# Reading a minibinder interface on a HicA family toxin, mutation by mutation

The target is a bacterial HicA family toxin, from a type II toxin-antitoxin system. The binder is an 83-residue minibinder.

Target sequence: MAEGDTDLLELMRRTRRGWGQSDFDRLYRSFGFREITRPRAPHRVYVHPEFTELRATVGWHRALAKGYATTAVRLIDTLLSRQAEQEREEEKGDST

Starting binder sequence: GNEDYEEVELSDEQSVTLVEFIHELHFKIDYAEENADDPKAAKLLKKYQKLLKKLDKFLNKGEKGEANLKRFEKYKKIFEALQ

Predicted starting complex, target first:
Amino acid sequence: MAEGDTDLLELMRRTRRGWGQSDFDRLYRSFGFREITRPRAPHRVYVHPEFTELRATVGWHRALAKGYATTAVRLIDTLLSRQAEQEREEEKGDST
Amino acid sequence: GNEDYEEVELSDEQSVTLVEFIHELHFKIDYAEENADDPKAAKLLKKYQKLLKKLDKFLNKGEKGEANLKRFEKYKKIFEALQ
């Protein structure tokens, strides 16, 4: 239903450098994450409201280390897997 | 030469490891702030905040190809000891 920014996701999958905090903000929000950053926090923090174990941390820099992009791609792939698994379980429950 | 002085770009896995440490430190900081009445939590809060700042700075250096791998191992040991 709601579609994340899959173009940005694919760009980050191919190229892990050159991304800043605003790029990650756009990416995470587009996949349904909400920012829960506390005042004074040295990093931005995002959580998915349905899969609350999925949390992300992003620095405030305009050019962030490649590990942030790799982590984002892995986290969103995990989210998409969880959503697909949830849909399969709901379909089994409806088959009665 | 001496590998202790070599500055390199962090590997993908090393960069991810530091991001994961930063992420975990945010959970630990949240817990310590919620339990500030506990003097153990208050002491750990200061240590977590200090390490978080150092890891963020070191990660940025690694992006520029300026990481000392001896320091990477030191931070990893410090993080593991703060469990």
């Amino acid at each position: 239903m709601a579609e994340g920014d899959t173009d940005l996701l694919e760009l980050m999958r191919r190229t892990r450098r050159g991304w800043g905090q605003s790029d990650f903000d756009r990416l995470y929000r587009s996949f349904g994450f909400r920012e829960i950053t506390r005042p004074r926090a040295p990093h931005r923090v995002y959580v998915h409201p349905e899969f609350t174990e999925l949390r992300a941390t992003v620095g405030w820099h305009r050019a962030l280390a490649k590990g942030y992009a790799t982590t984002a791609v892995r986290l969103i792939d995990t989210l998409l897997s969880r959503q697909a698994e949830q849909e399969r379980e709901e379909e089994k429950g409806d088959s009665t | 030469g001496n590998e202790d002085y070599e500055e390199v770009e962090l590997s993908d896995e090393q960069s991810v490891t530091l991001v994961e440490f930063i992420h975990e430190l945010h959970f630990k900081i949240d817990y310590a702030e919620e339990n500030a009445d506990d003097p153990k939590a208050a002491k750990l809060l200061k240590k977590y905040q200090k390490l978080l700042k150092k890891l963020d700075k070191f990660l940025n250096k690694g992006e520029k190809g300026e990481a000392n791998l001896k320091r990477f191992e030191k931070y990893k040991k410090i993080f593991e000891a703060l469990q």

The starting design lays two helices and the loop before them against the toxin. In that loop, Glu9 forms salt bridges with target Arg17 and Lys66, while the backbone of Leu10 hydrogen-bonds to Lys66. Along helix 1, Val16 and Val19 pack near target Gly67, Tyr68, Thr70 and Thr71. Further along, Ile22, His23, His26 and Phe27 cover a patch around target His43, Arg55, Ala56 and Thr57, and Asp30 and Glu34 pair with Arg38. Helix 2 adds Leu52, Asp56, Leu59, Asn60 and Glu63. Helix 3 makes no steady contact with the target.

Whether a mutation strengthens or weakens binding is a computed prediction here, as are all the structures, and no experiment has tested either. Each mutant is compared with the best design so far, which at the outset is the starting design.

## p.Glu63Val

This mutant carries p.Glu63Val, near the end of helix 2. The calculation disfavors it, a plain predicted loss, and the starting design stays the best so far. Glu63 forms a salt bridge with target Arg17, packs on Arg17 and Ala65, and hydrogen-bonds to the backbone of Lys66. Val63 keeps no steady contact. Valine has no charge to offer a basic neighborhood, which probably explains the loss.

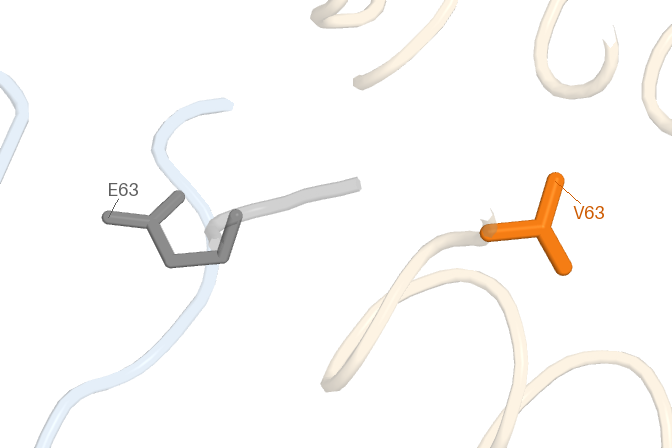
Close-up of p.Glu63Val, with the old side chain gray and the new one orange, the old binder laid onto the new pose; target residues would be blue, but none is close enough to be drawn. Here and below, any dashes link polar atoms that lie close in one sampled model; the text goes by what most predictions agree on, which may be fewer bonds.

## p.Phe27Ala with p.Glu63Lys

Here p.Phe27Ala, on helix 1, is combined with p.Glu63Lys. The pair brings a large predicted loss, so the starting design is kept. Phe27 packs on target Arg55, and Ala27 touches nothing steadily. Lys63 loses every contact of Glu63, and the salt bridges of binder Glu9 and Glu13 vanish too. A positive charge near target Arg17 and Lys66 is likely to be repelled, though the two mutations cannot be separated.

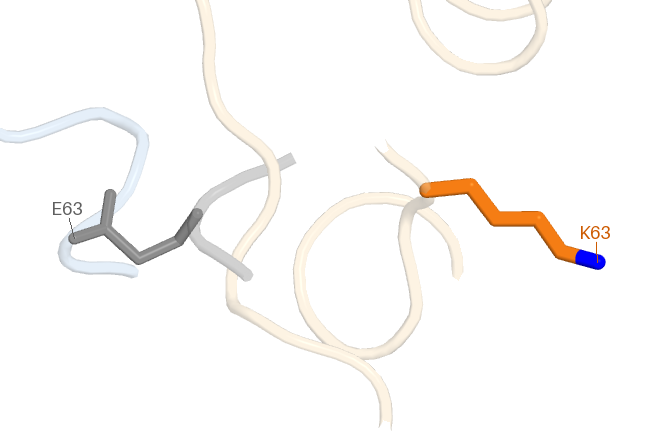
Close-up of p.Glu63Lys, the old binder laid onto the new pose, with no target residue close enough to be drawn.

## p.Ser15Phe with p.Phe27Glu

This mutant joins p.Ser15Phe and p.Phe27Glu, both on helix 1. It is predicted to bind far more weakly than the starting design, which remains the best so far. Ser15 packs on target Lys66 and hydrogen-bonds to the backbone of Gly67; Phe27 packs on Arg55. The model settles on no trustworthy arrangement for the mutant, so its new contacts cannot be read. Phenylalanine is much bulkier than serine and cannot make that side-chain hydrogen bond, which may contribute.

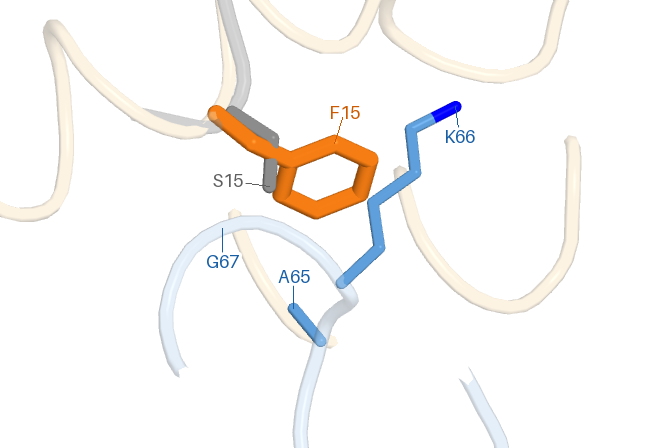
Close-up of p.Ser15Phe, the mutant laid onto the earlier design's pose, with target Ala65, Lys66 and Gly67.

## p.Ser15Ala with p.Phe27Leu

The same two positions now carry p.Ser15Ala and p.Phe27Leu. This mutant is also expected to be a much weaker binder, and the starting design stands. Ala15 still packs on target Lys66 but gives up the hydrogen bond to Gly67. Leu27 loses the contact with Arg55, and nearby packing on Pro42 and His43 thins out. Leucine is greasy but not aromatic, so hydrophobicity alone may not be enough at position 27; the shared change leaves that open.

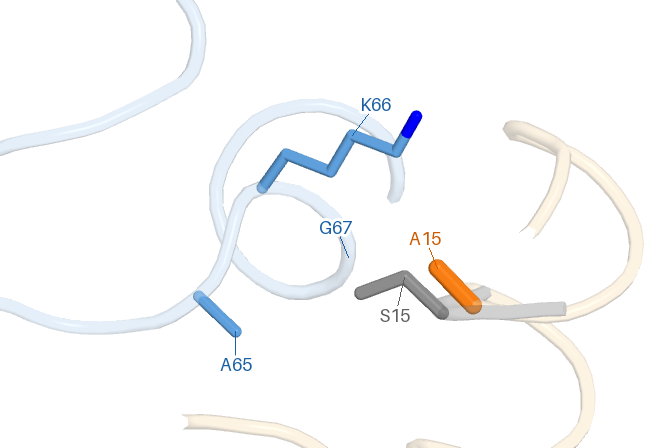
Close-up of p.Ser15Ala, with target Ala65, Lys66 and Gly67.

## p.Ile22Arg

A single mutation, p.Ile22Arg, sits mid-way along helix 1. It is expected to hurt badly, and the starting design is retained. Ile22 packs on target His43. With arginine there, the predicted complex is too uncertain to show what replaces that contact. A long, charged side chain is probably a poor substitute for a compact hydrophobic one at this packed spot.

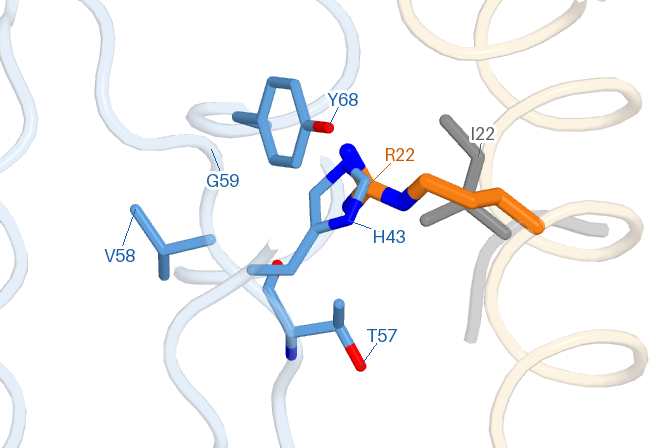
Close-up of p.Ile22Arg, the mutant laid onto the earlier design's pose, with target His43, Thr57, Val58, Gly59 and Tyr68.

## p.Glu34Tyr with p.Leu59Pro

This mutant pairs p.Glu34Tyr, late in helix 1, with p.Leu59Pro, in helix 2. A large predicted loss follows, leaving the starting design in place. Glu34 forms a salt bridge with target Arg38, and Leu59 packs on Ala65 and Tyr68. No reliable pose emerges to show either replacement at work. Proline tends to disrupt helices, a likely handicap at position 59, but tyrosine's loss of charge may matter as well.

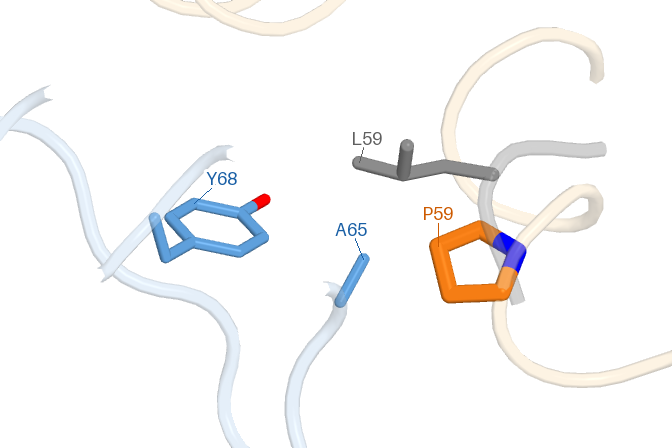
Close-up of p.Leu59Pro, the mutant laid onto the earlier design's pose, with target Ala65 and Tyr68.

## p.Arg71Lys

The mutation p.Arg71Lys lies on helix 3. Predicted binding is about the same, and the starting design is not replaced. Neither arginine nor lysine at 71 makes steady contact with the target, and both are positively charged, so a neutral result is unsurprising. Elsewhere, the salt bridge between binder Glu34 and target Arg38 disappears without a predicted penalty overall.

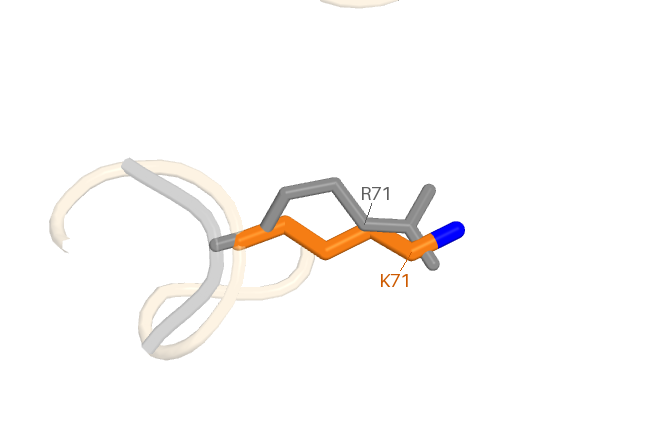
Close-up of p.Arg71Lys, with no target residue close enough to be drawn.

## p.His23Phe with p.Glu63Gln

Here p.His23Phe, on helix 1, accompanies p.Glu63Gln. The mutant is predicted to bind more weakly, by a plain margin, and the starting design holds. Phe23 keeps the packing on target Arg55, Ala56 and Thr57 but loses histidine's hydrogen bond to Thr57. Gln63 still packs on Ala65 and hydrogen-bonds to its backbone, while its own backbone bonds to Arg17. What it cannot supply is glutamate's negative charge, a plausible but unisolated reason for the loss.

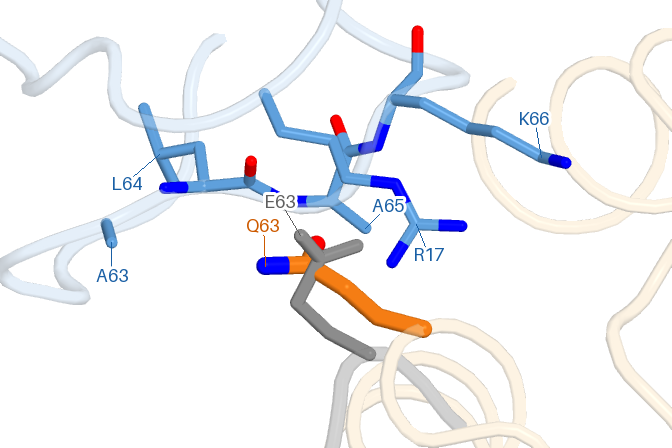
Close-up of p.Glu63Gln, with target Arg17, Ala63, Leu64, Ala65 and Lys66.

## p.Val19Ile with p.Glu63Thr

This mutant combines p.Val19Ile, on helix 1, with p.Glu63Thr. The calculation disfavors the pair, again by a plain margin, so the starting design carries on. Ile19 still packs on target Gly67 and Tyr68 but no longer on Thr71. Thr63 has no steady contact, and binder Ser15 and His23 lose some packing. The missing acid at 63 may again be costly, although isoleucine's extra bulk could also contribute.

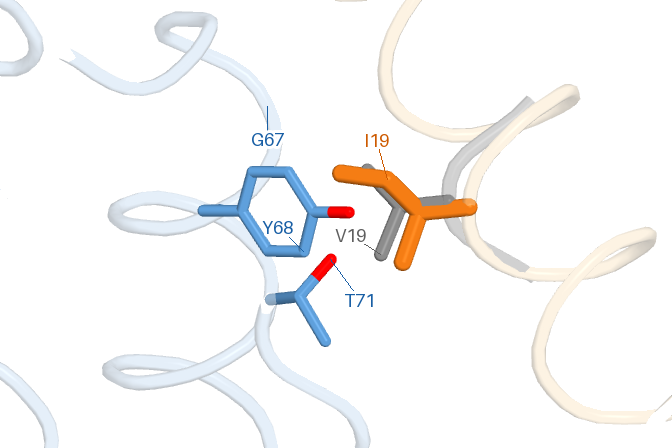
Close-up of p.Val19Ile, with target Gly67, Tyr68 and Thr71.

## p.Leu10Gln with p.Phe27Gln

Glutamine enters twice, as p.Leu10Gln in the loop and p.Phe27Gln on helix 1. The result is a large predicted loss, and the starting design remains the reference. Before the change, the backbone of Leu10 hydrogen-bonds to target Lys66 and Phe27 packs on Arg55. The mutant's pose is too uncertain to say what survives. Both mutations trade a hydrophobic side chain for a polar one, which may weaken packing, but their effects are not separated.

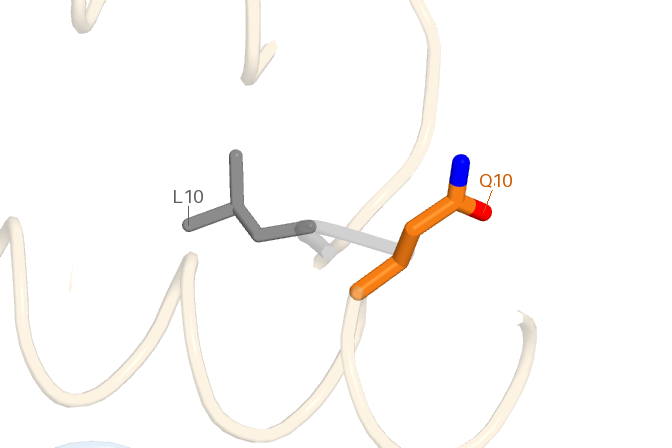
Close-up of p.Leu10Gln, the mutant laid onto the earlier design's pose, with no target residue close enough to be drawn.

## p.Val16Leu with p.Leu59Phe

Two hydrophobic residues are enlarged by p.Val16Leu, on helix 1, and p.Leu59Phe, on helix 2. Far weaker binding is predicted, and the starting design is kept. Val16 packs on target Thr70; Leu59 packs on Ala65 and Tyr68. The contacts of the larger side chains cannot be read with confidence. Extra bulk may fit poorly at one or both sites.

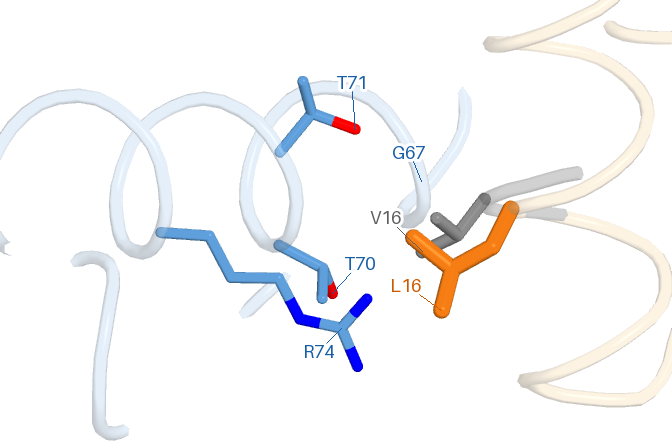
Close-up of p.Val16Leu, with target Gly67, Thr70, Thr71 and Arg74.

## p.Leu10Arg with p.Glu34Tyr

This mutant has p.Leu10Arg in the loop and p.Glu34Tyr on helix 1. It suffers a large predicted loss, so the starting design continues as the best so far. Leu10 offers a backbone hydrogen bond to target Lys66, and Glu34 a salt bridge to Arg38. The model gives no dependable view of their replacements. Together the mutations add a positive charge and remove a negative one opposite a basic surface, a likely disadvantage.

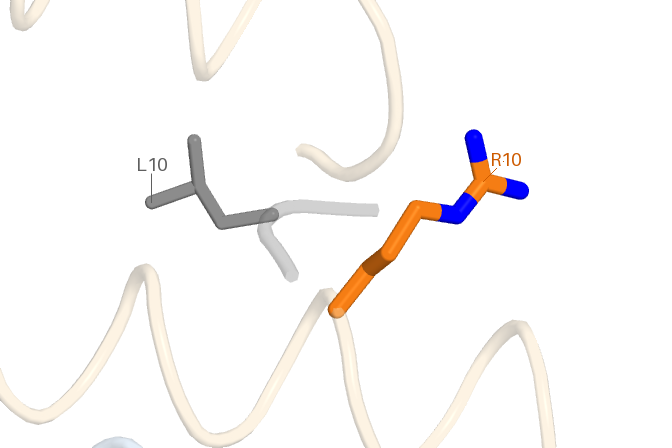
Close-up of p.Leu10Arg, the mutant laid onto the earlier design's pose, with no target residue close enough to be drawn.

## p.Glu20Asn

The mutation p.Glu20Asn is on helix 1. It is favored by the calculation, a plain predicted gain, and this mutant becomes the best design so far. Neither glutamate nor asparagine at 20 steadily touches the target. Binder Val16 additionally packs on target Gly67, but that small shift does not explain the gain.

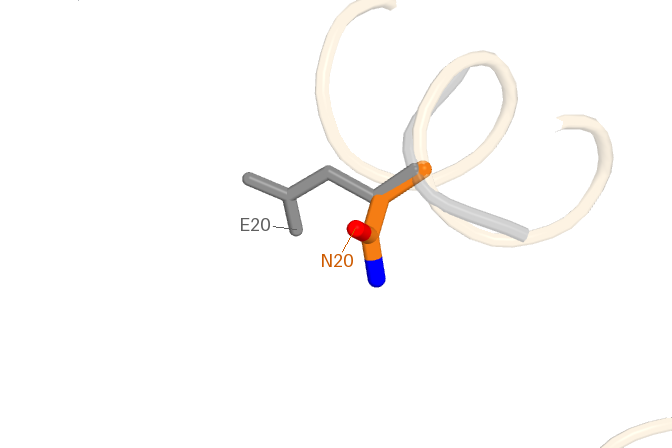
Close-up of p.Glu20Asn, with no target residue close enough to be drawn.

## p.Asp12Glu with p.His23Ile

Added to Asn20 are p.Asp12Glu and p.His23Ile, both on helix 1. The pair is expected to help, with a plain predicted gain, and both mutations are carried forward. Asp12 pairs with target Lys66; Glu12 instead forms a salt bridge with Arg16 and a hydrogen bond to Thr70. Ile23 gives up the hydrogen bond to Thr57 yet still packs on Arg55, Ala56 and Thr57, while Phe27 gains packing on Val45 and Val47. The longer acid and the more hydrophobic residue both look suitable, but neither can claim the gain alone.

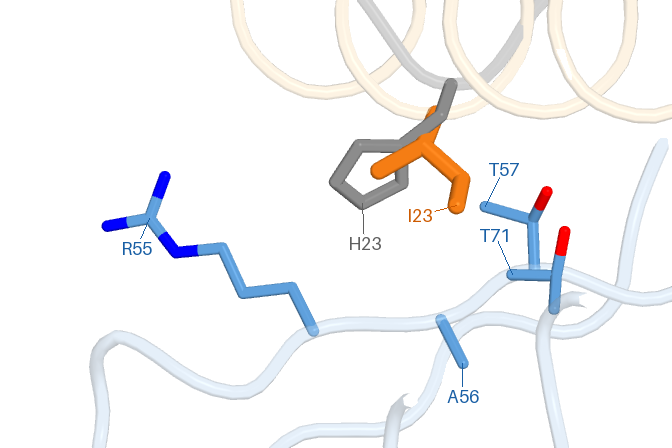
Close-up of p.His23Ile, with target Arg55, Ala56, Thr57 and Thr71.

## p.Glu9Gln with p.Asp56Leu

This mutant puts p.Glu9Gln in the loop and p.Asp56Leu on helix 2. Its predicted loss is large, and the design with Glu12, Asn20 and Ile23 stays in front. Gln9 drops the salt bridges to target Arg17 and Lys66. Leu56 packs on His43 and His61 but makes none of aspartate's hydrogen bonds to them. Binder Leu10 and Ser15 also lose their contacts with the Lys66 region. Removing two acids from a basic interface is a reasonable, if unresolved, explanation.

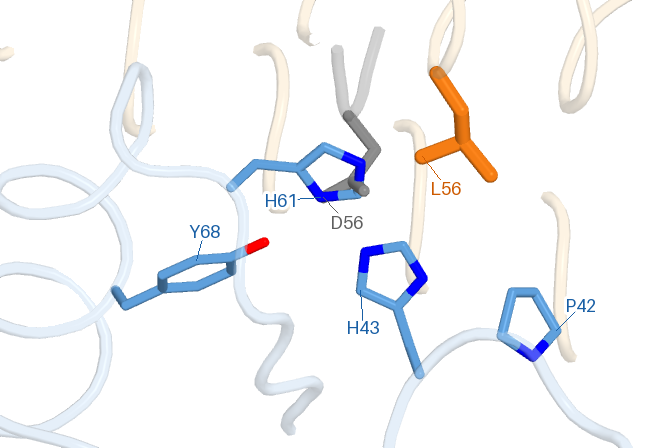
Close-up of p.Asp56Leu, with target Pro42, His43, His61 and Tyr68.

## p.Lys74Ile

On helix 3, p.Lys74Ile replaces a charged residue with a hydrophobic one. Predicted binding is essentially unchanged, and the best design so far is not updated. Position 74 makes no steady target contact before or after, which fits the neutral outcome. Only the packing of binder Glu12 on target Arg16 is lost.

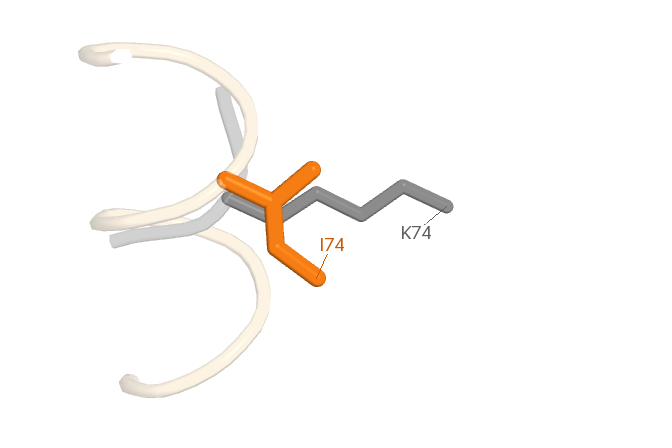
Close-up of p.Lys74Ile, with no target residue close enough to be drawn.

## p.His26Asp with p.Asn60His

This mutant brings together p.His26Asp, on helix 1, and p.Asn60His, on helix 2. It is predicted to bind more tightly, a plain gain, and becomes the best design so far. Asp26 hydrogen-bonds to target His43 and Thr57 and packs on both, though histidine's packing on Pro42 and Val45 is gone. His60 still packs on His61 but loses asparagine's hydrogen bond. An acid facing His43 may suit this site, but the gain belongs to the pair.

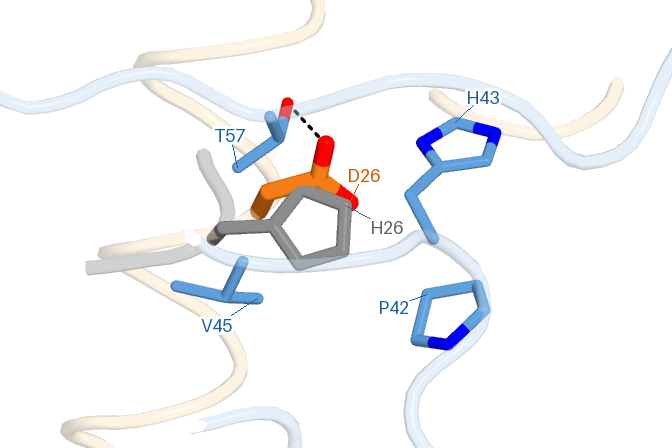
Close-up of p.His26Asp, with target Pro42, His43, Val45 and Thr57.

## p.Leu10Tyr with p.Phe27His

Here p.Leu10Tyr, in the loop, joins p.Phe27His, on helix 1. Much weaker binding is predicted, so the previous mutant is retained. Tyr10 preserves the backbone hydrogen bond to target Lys66. His27 keeps only Arg55, losing Phe27's packing on Val45, Val47 and Thr57. New salt bridges from binder Asp26 and Asp30 to Arg38 do not rescue the prediction. Histidine is aromatic but more polar than phenylalanine, perhaps a drawback beside those valines.

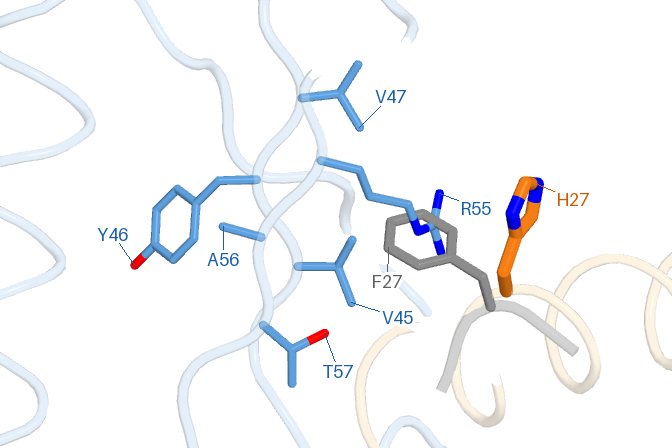
Close-up of p.Phe27His, with target Val45, Tyr46, Val47, Arg55, Ala56 and Thr57.

## The best design and what this target wants

The overall best is the mutant carrying p.Asp12Glu, p.Glu20Asn, p.His23Ile, p.His26Asp and p.Asn60His, with a large predicted gain over the starting design.

Final binder sequence: GNEDYEEVELSEEQSVTLVNFIIELDFKIDYAEENADDPKAAKLLKKYQKLLKKLDKFLHKGEKGEANLKRFEKYKKIFEALQ

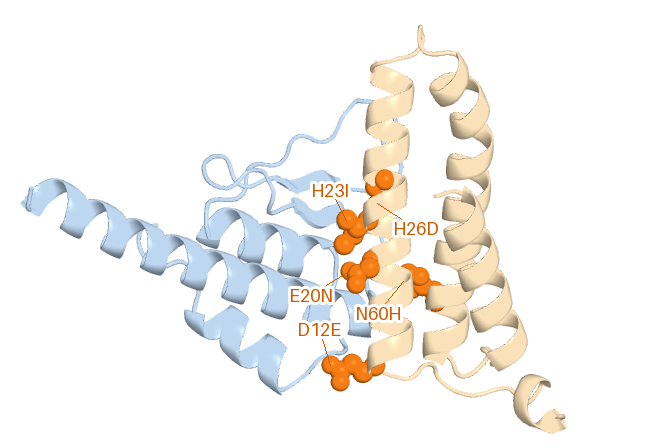
The whole final complex, target pale blue and binder pale orange, with the side chains that differ from the start as orange spheres.

The predictions favor acids facing the toxin's basic surface. Glu63 has the clearest support: valine alone is unfavorable there, and lysine, glutamine and threonine all appear in losing pairs. Glu9 and Glu12 reach Arg16, Arg17 and Lys66, while Glu33 and Glu34 pair with Arg38. Tyrosine at 34 appears only in losing pairs, yet one neutral mutant lacks the Glu34 salt bridge, so that contact alone may not be decisive.

Between these charges, the interface favors fitted hydrophobic side chains. Ile22 should not become arginine. Phe27 is best left alone: alanine, glutamate, leucine, glutamine and histidine all accompany large losses, though never as single mutations. Val16, Val19 and Leu59 also merit caution, since their replacements occur only in losing pairs. So do those of Leu10, even when its backbone hydrogen bond survives, and of Ser15, whose small side chain bonds to the Gly67 backbone.

Near His43, Thr57 and His61, the predictions favor Ile23, Asp26 and His60, with Asp56 kept polar, but these choices were tested only in pairs. Asn20 helps for reasons the contacts do not reveal. Positions 71 and 74, away from the target, tolerate the changes tried and offer little obvious leverage.